Substitutions in a nanobody modelled against a Brevundimonas Rap1a domain protein

The target is the Rap1a immunity protein domain-containing protein from Brevundimonas.

Target sequence: MSSLISSLIMAASLSVSSPTIALQDPVSQADRNDLECIALFALMASDPAEQVSGSVGMVYYLGRLEGRNPGTDQVRRFYTWASTYTDAEIGAMIERAAPRCGREMQTLGNTMITVGREMSQGS

Starting nanobody, numbered sequentially along the chain: EVQLLESGGGEVQPGGSLRLSCAASGFTVGDATMSWYRQAPGKQREWVSTISRDGTTKYAESVKGRFTISRDNAKNTLYLQMSSLRAEDTAVYYCAADLAKNYFEKVTMGPRGMYWGQGTLVTVKP

Modelled complex:
Amino acid sequence: MSSLISSLIMAASLSVSSPTIALQDPVSQADRNDLECIALFALMASDPAEQVSGSVGMVYYLGRLEGRNPGTDQVRRFYTWASTYTDAEIGAMIERAAPRCGREMQTLGNTMITVGREMSQGS
Amino acid sequence: EVQLLESGGGEVQPGGSLRLSCAASGFTVGDATMSWYRQAPGKQREWVSTISRDGTTKYAESVKGRFTISRDNAKNTLYLQMSSLRAEDTAVYYCAADLAKNYFEKVTMGPRGMYWGQGTLVTVKP
């Protein structure tokens, strides 16, 4: 259950003798919101029936993180952030975030269609 | 070696019932997340139902109230009780096992972490 989480935490525990300055960077609300969606879509990408949709969502939100935090290892940042939660906490977080993550993706897709139709109405 | 063998498929009239079985070996069904998927000809495989390690069940909206997933740990067998069958339920039904024990294993293994049976055909005749 916790072997993967323990492995990620071992790297952080090697800094115990230092002040907590490097334990974690502050996570803005915008970044937290996107990290939650990454957690959802990574899980979806592991399901063969949802693999494509999950992969698309995961890459989209990783891209949003990169845009706000260029030069950071976003995948390592995600796993480090996720390792601070238990499986039950991650599950609950994903359940709460899923409606928002879905609406954001749906709104973006709808906007693509709407703007495209508006711009093609006069050729 | 992990193996899953489905059985119980066949032809049935609309409104009828079938019970599918999936005999597992190489692991204990209670230690895995067990699922049923189905694939109609020419269509993508779709999720039908899942029973989690803790016994929590979930169903696709299209089958809620008509299908019941269950397991028998003593027989190491997963079941799908199907009732009120419709033509759109015609498909090959697959048993799937996910042995990942936590979120990180699940995400790291991805689709490769799923084990599949060969499937059993269910035909709902007009």
């Amino acid at each position: 259950m916790s072997s993967l989480i323990s492995s990620l935490i071992m790297a952080a525990s090697l800094s115990v003798s230092s002040p907590t300055i490097a334990l974690q960077d502050p996570v803005s609300q915008a970044d937290r919101n996107d990290l939650e969606c990454i957690a959802l879509f990574a899980l979806m990408a592991s399901d063969p029936a949802e693999q494509v949709s999950g992969s698309v969502g995961m890459v989209y939100y990783l891209g949003r993180l990169e845009g706000r935090n260029p030069g950071t290892d976003q995948v390592r940042r995600f796993y480090t952030w996720a390792s601070t939660y238990t499986d039950a906490e991650i599950g609950a977080m994903i359940e709460r975030a899923a409606p928002r993550c879905g609406r954001e993706m749906q709104t973006l897709g709808n906007t693509m269609i709407t703007v495209g139709r508006e711009m093609s109405q006069g050729s | 070696e992990v193996q899953l063998l489905e059985s119980g498929g066949g032809e049935v009239q609309p409104g009828g019932s079938l019970r599918l079985s999936c005999a597992a070996s190489g692991f204990t069904v209670g230690d895995a997340t067990m699922s049923w998927y189905r694939q109609a000809p020419g269509k993508q495989r779709e999720w039908v139902s899942t029973i989690s390690r803790d016994g929590t069940t979930k169903y696709a909206e299209s089958v809620k109230g008509r299908f019941t997933i269950s397991r028998d740990n003593a027989k190491n067998t997963l079941y799908l009780q199907m009732s009120s069958l419709r033509a759109e339920d015609t498909a090959v039904y697959y048993c799937a096992a996910d042995l990942a024990k936590n979120y990180f294993e699940k995400v790291t293994m991805g689709p490769r972490g799923m084990y599949w049976g060969q499937g059993t055909l269910v035909t709902v005749k007009p």

All structures and binding outcomes described here are computed predictions, and none has been measured.

Tyr103Phe + Pro111Gly, in the nanobody's CDR3 loop, gives weaker predicted binding than the starting design, which remains the parent sequence. In the parent, Tyr103 lies against target Ala39, Phe78 and Ile90 and hydrogen-bonds to the backbone of Ala39, while Pro111 rests on target Ser46 and Gln51. The mutant cannot be placed reliably on the target. Phenylalanine lacks the bonding hydroxyl and glycine makes a loop more flexible, so either substitution could be responsible.

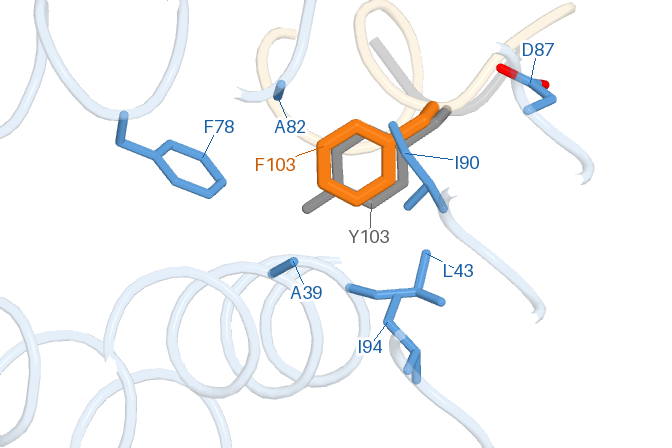
Tyr103Phe, with the old side chain in gray, the new one in orange and target residues, including Ala39, Phe78 and Ile90, in blue. Throughout, dashed lines are the polar contacts of just the one model drawn; the description keeps to bonds found in a majority of the models.

Glu105Leu is predicted to be severely damaging. This CDR3 glutamate has no consistent contact with the target, and the mutant has no dependable bound model, so the contacts do not explain the loss. The charged side chain may matter to the shape or solvation of the loop.

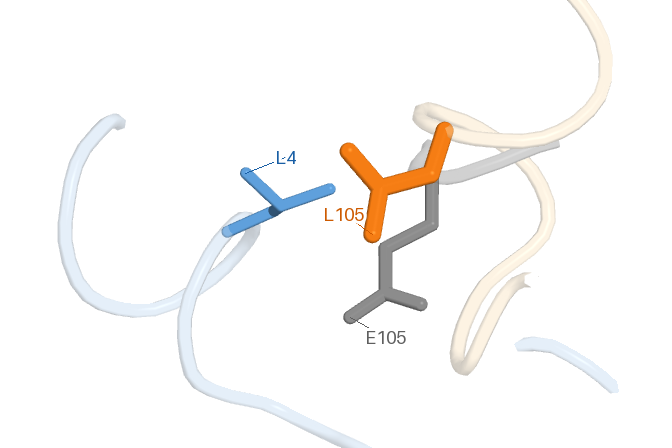
Glu105Leu overlaid on the parent's pose, with target Leu4.

For Pro111Asn + Met114Glu, the predicted effect is strongly negative. These CDR3 residues originally meet a short stretch of the target, the proline at Ser46 and Gln51 and the methionine at Pro48. The mutant's placement is uncertain. Losing the proline's rigidity could contribute, as could exchanging a nonpolar contact for a negative charge next to target Asp47.

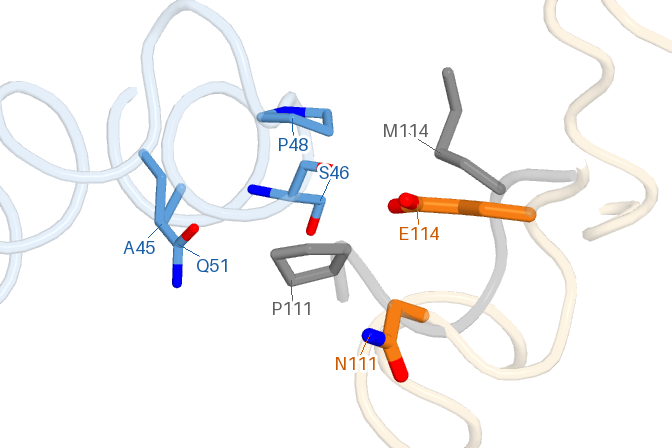
Pro111Asn + Met114Glu overlaid on the parent's pose, with target Ser46, Pro48 and Gln51.

Predicted binding is much weaker with Tyr103Arg + Glu105Leu. Arginine brings a charge to where the tyrosine ring meets nonpolar target side chains, and no clear binding mode emerges. Because Glu105Leu is very damaging alone, this mutant cannot establish the cost of the arginine.

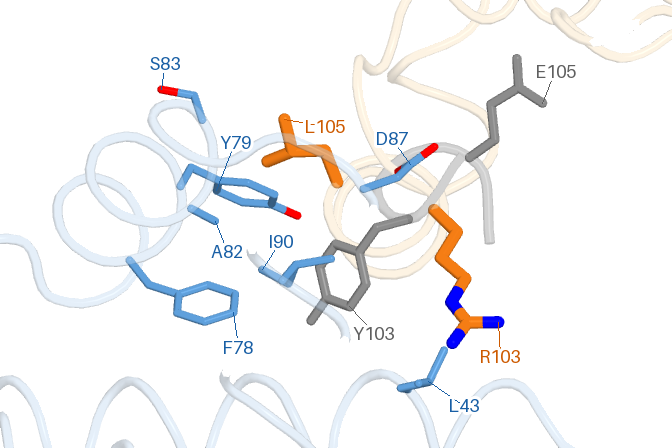
Tyr103Arg + Glu105Leu, with target Leu43, Phe78, Asp87 and Ile90.

Lys106His has a negative predicted effect. The CDR3 lysine lies along target Leu43 and Ser46, and its backbone hydrogen-bonds to Ser46. A shorter, stiffer histidine may follow this helical surface less well, although the mutant's contacts are too uncertain to confirm that.

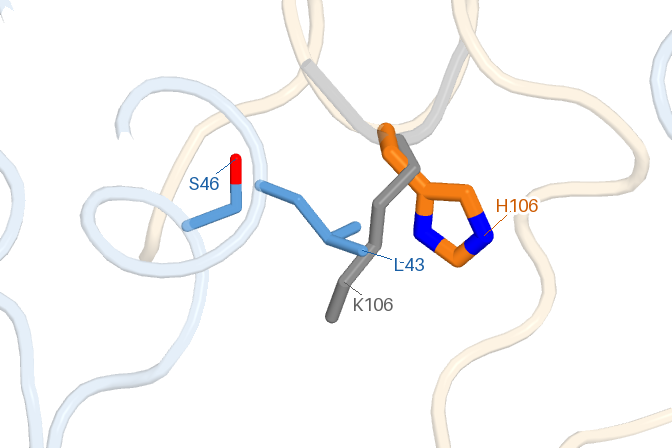
Lys106His overlaid on the parent's pose, with target Leu43 and Ser46.

Tyr103Asn is predicted to be damaging, and the nanobody no longer settles into a defined position. Asparagine can form hydrogen bonds, but it is probably too small and polar to replace the ring against target Ala39, Phe78 and Ile90.

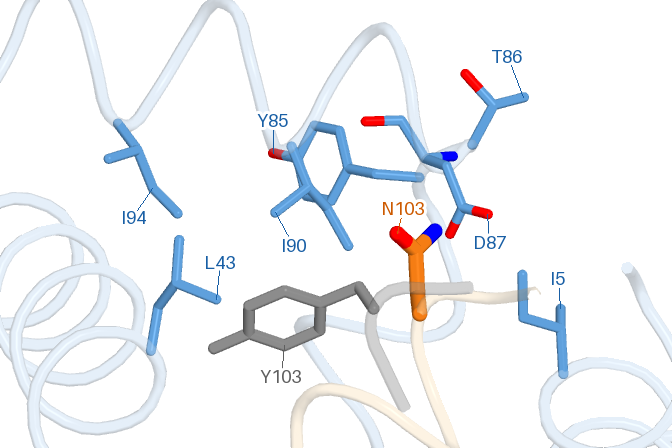
Tyr103Asn overlaid on the parent's pose, with target Leu43, Asp87 and Ile90.

With Phe104Met + Lys106Tyr, predicted binding is weaker. In the parent, Phe104 of CDR3 covers Tyr79, Ala82 and Ser83 on a target helix. The mutant exchanges that ring for a flexible chain and puts a bulky ring where lysine meets target Leu43 and Ser46. Its bound arrangement is unresolved, and the two effects cannot be separated.

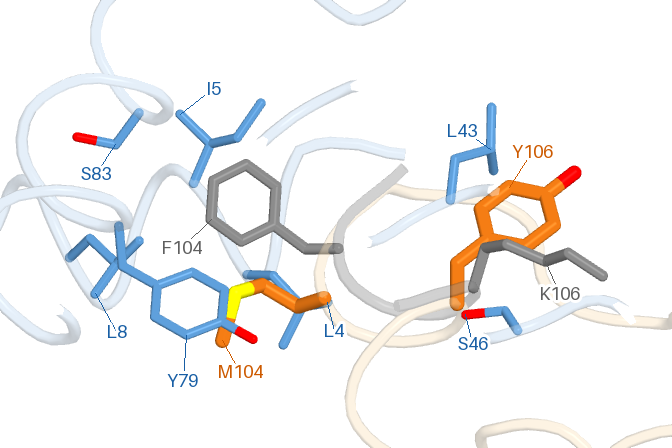
Phe104Met + Lys106Tyr overlaid on the parent's pose, with target Leu43, Ser46, Tyr79 and Ser83.

Phe104Leu is predicted to be advantageous and enters the parent sequence. Leucine keeps the contacts with target Tyr79 and Ser83 but gives up the one with Ala82. The position therefore does not seem to need an aromatic ring. No added contact accounts for the gain, but a smaller, branched hydrophobic side chain may sit more comfortably against the helix.

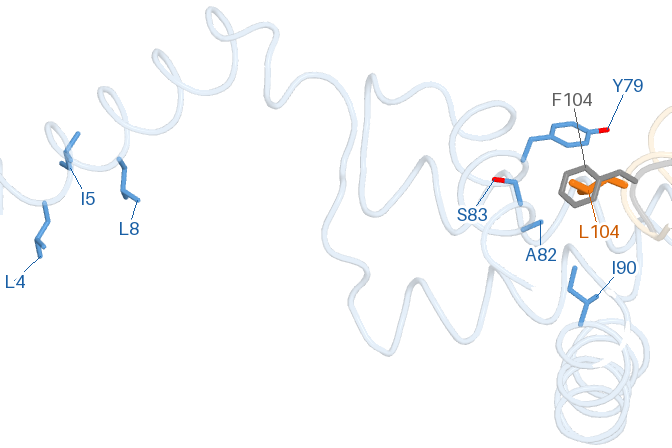
Phe104Leu, with target Tyr79, Ala82 and Ser83.

The predicted effect of Asn102Arg + Arg112Ala is positive, and both CDR3 substitutions are carried forward. Residue 102 only grazes target Asp87 as either asparagine or arginine, and residue 112 has no persistent target contact in either form. The contacts change elsewhere. Nanobody framework residue Trp47 now meets target Pro48 and Ala49, and Lys58 of CDR2 forms a salt bridge with target Asp47. Meanwhile, framework Tyr37 loses its hydrogen bond to that aspartate, and nanobody Lys106 releases target Ser46. Moving a positive charge along the loop may adjust how the nanobody sits, but neither substitution can be credited alone.

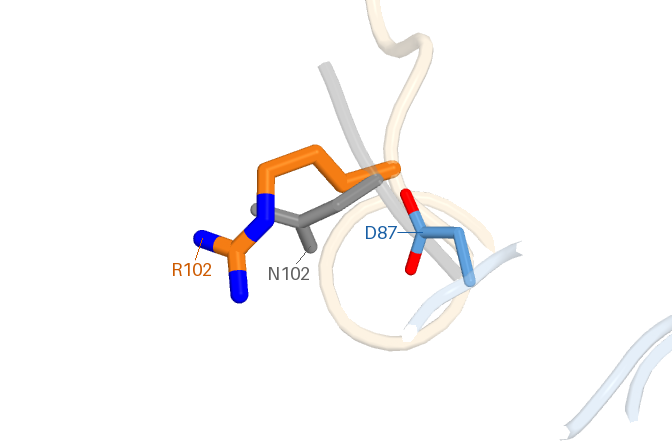
Asn102Arg, with target Asp87.

Thr108Phe makes predicted binding stronger and joins the parent sequence. Threonine at this CDR3 position touches only target Tyr79, whereas phenylalanine reaches Val75, Phe78 and Tyr79. The larger, nonpolar ring probably buries more of this hydrophobic helix face. Nearby, nanobody Leu104 gains contact with target Tyr79 and Ala82, while a salt bridge between nanobody Lys58 and target Glu50 is lost.

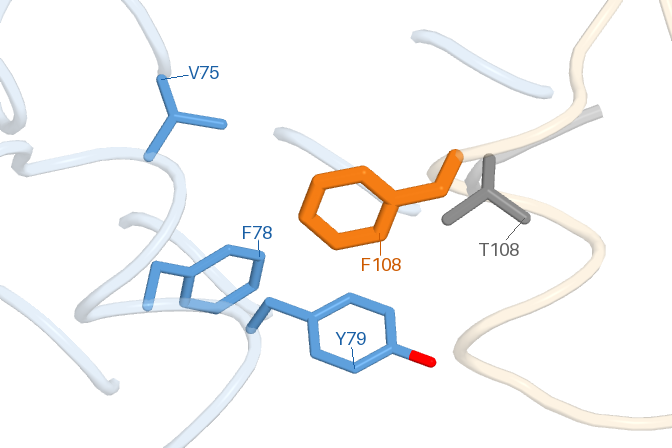
Thr108Phe, with target Val75, Phe78 and Tyr79.

Against this parent, Tyr103Gly is predicted to be highly damaging. The tyrosine now contacts target Leu43 as well as Ala39, Phe78 and Ile90, and glycine has no side chain to fill that space. No reliable complex is obtained, consistent with a vacated hydrophobic site and a looser loop.

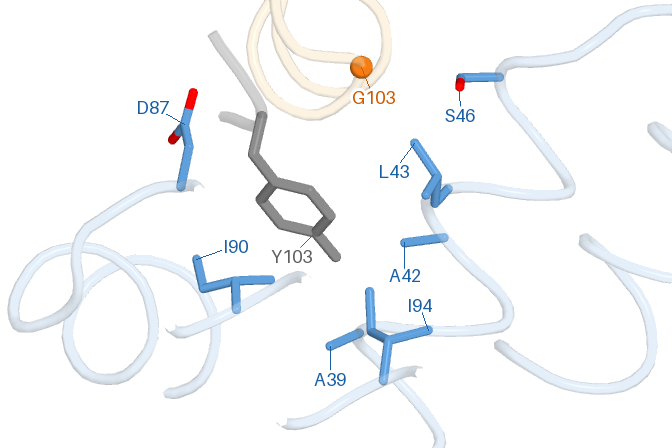
Tyr103Gly overlaid on the parent's pose, with target Ala39, Leu43 and Ile90.

Phe108His has a large negative predicted effect and leaves the nanobody's position in doubt. Histidine retains a flat ring but is smaller and more polar than phenylalanine. This suggests that the patch formed by target Val75, Phe78 and Tyr79 calls for nonpolar surface, and that ring shape alone is not enough.

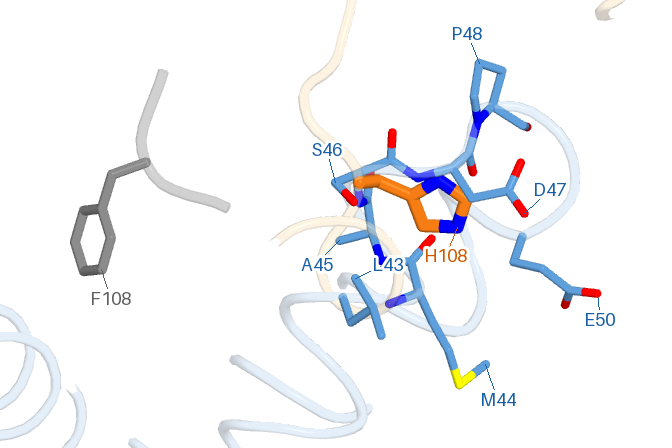
Phe108His overlaid on the parent's pose, with target Leu43, Ser46, Asp47 and Pro48.

Tyr103Arg + Phe108Gln yields far weaker predicted binding, and the nanobody shifts on the target. Arg103 forms a salt bridge with target Asp87 and still touches Leu43 and Ile90, but loses Ala39 and Phe78. Gln108 leaves the hydrophobic patch and hydrogen-bonds through its backbone to target Ser46. Nanobody Leu104 also moves, from target Tyr79, Ala82 and Ser83 to Ala39, Ala42 and Leu43. The new polar bonds apparently do not make up for the packing of the two rings, though each substitution's share is unknown.

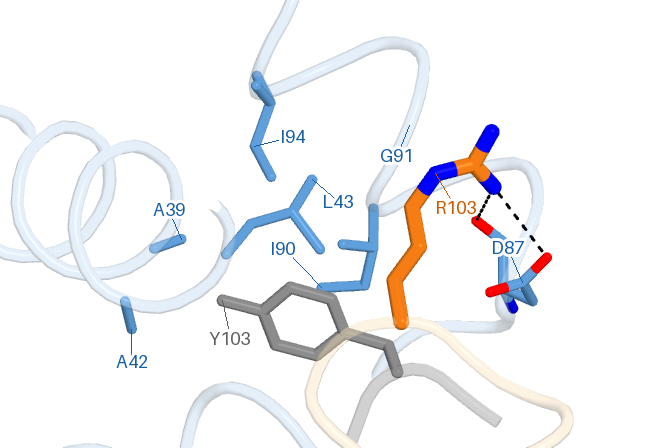
Tyr103Arg, with target Leu43, Asp87, Ile90 and Gly91.

Tyr103Phe alone is predicted to be tolerated, with essentially no change, and the parent sequence keeps tyrosine. Phenylalanine preserves the contacts with target Ala39, Leu43, Phe78 and Ile90, as well as the hydrogen bond from its own backbone to target Asp87. Only the bond to the Ala39 backbone disappears, implying that the ring matters more than the hydroxyl. This points toward the glycine as the liability in Tyr103Phe + Pro111Gly, although that mutant has a different parent.

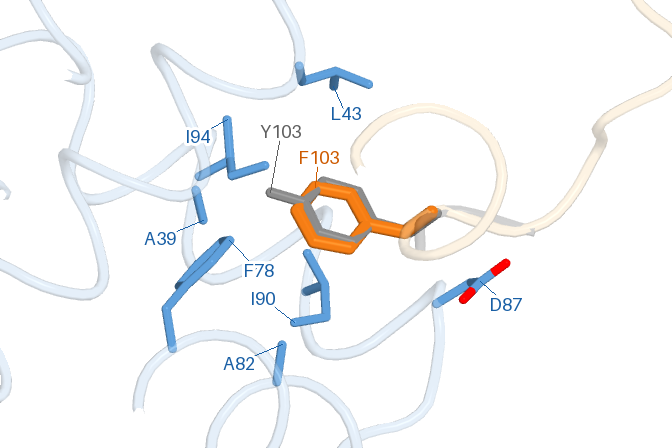
Tyr103Phe, with target Ala39, Leu43, Phe78 and Ile90.

For Tyr103Glu, predicted binding is much weaker, and no well-defined complex results. Glutamate removes the ring and would put a negative charge among nonpolar side chains, close to target Asp87. Both the cost of burying that charge and repulsion from the aspartate may contribute.

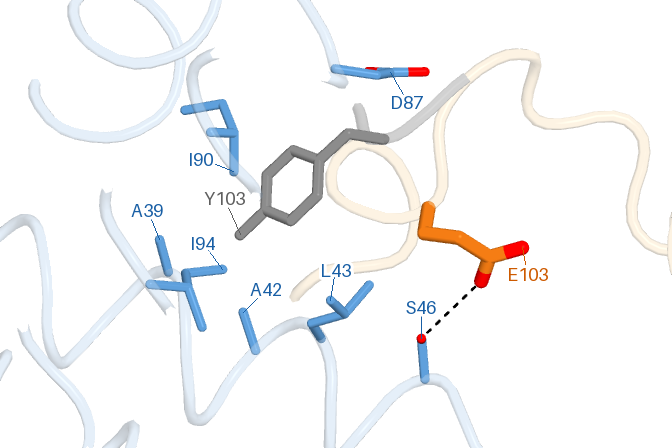
Tyr103Glu overlaid on the parent's pose, with target Ala39, Leu43, Asp87 and Ile90.

The best design of the series carries Asn102Arg + Phe104Leu + Thr108Phe + Arg112Ala. Its predicted binding is far stronger than that of the starting nanobody, and its interface is modelled with confidence.

Final sequence: EVQLLESGGGEVQPGGSLRLSCAASGFTVGDATMSWYRQAPGKQREWVSTISRDGTTKYAESVKGRFTISRDNAKNTLYLQMSSLRAEDTAVYYCAADLAKRYLEKVFMGPAGMYWGQGTLVTVKP

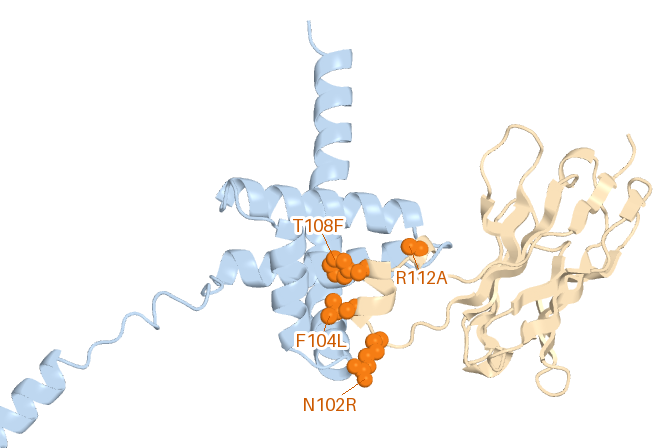
The whole final complex, with the target in pale blue, the nanobody in pale orange and the side chains that differ from the start as orange spheres.

The predictions favor a binder that presents hydrophobic CDR3 side chains to the target's helices. Position 103 does best with tyrosine or phenylalanine against target Ala39, Leu43, Phe78 and Ile90, and position 108 with phenylalanine against target Val75, Phe78 and Tyr79. Leucine is preferred to phenylalanine at 104, beside target Tyr79, Ala82 and Ser83, and nanobody Val107 adds a contact with target Ala42. On the adjoining target loop, Pro48 and Ala49 meet nanobody Trp47, and Asp47 pairs with nanobody Lys58. These loop contacts appear with the favored combination of Arg102 and Ala112, but are not tested directly.

The predictions disfavor small or charged residues in place of the ring at 103, polar residues at 108, histidine at 106 and leucine in place of Glu105, even though that glutamate has no lasting target contact. They also lean toward keeping Pro111 and Met114, although the evidence there comes only from double mutants.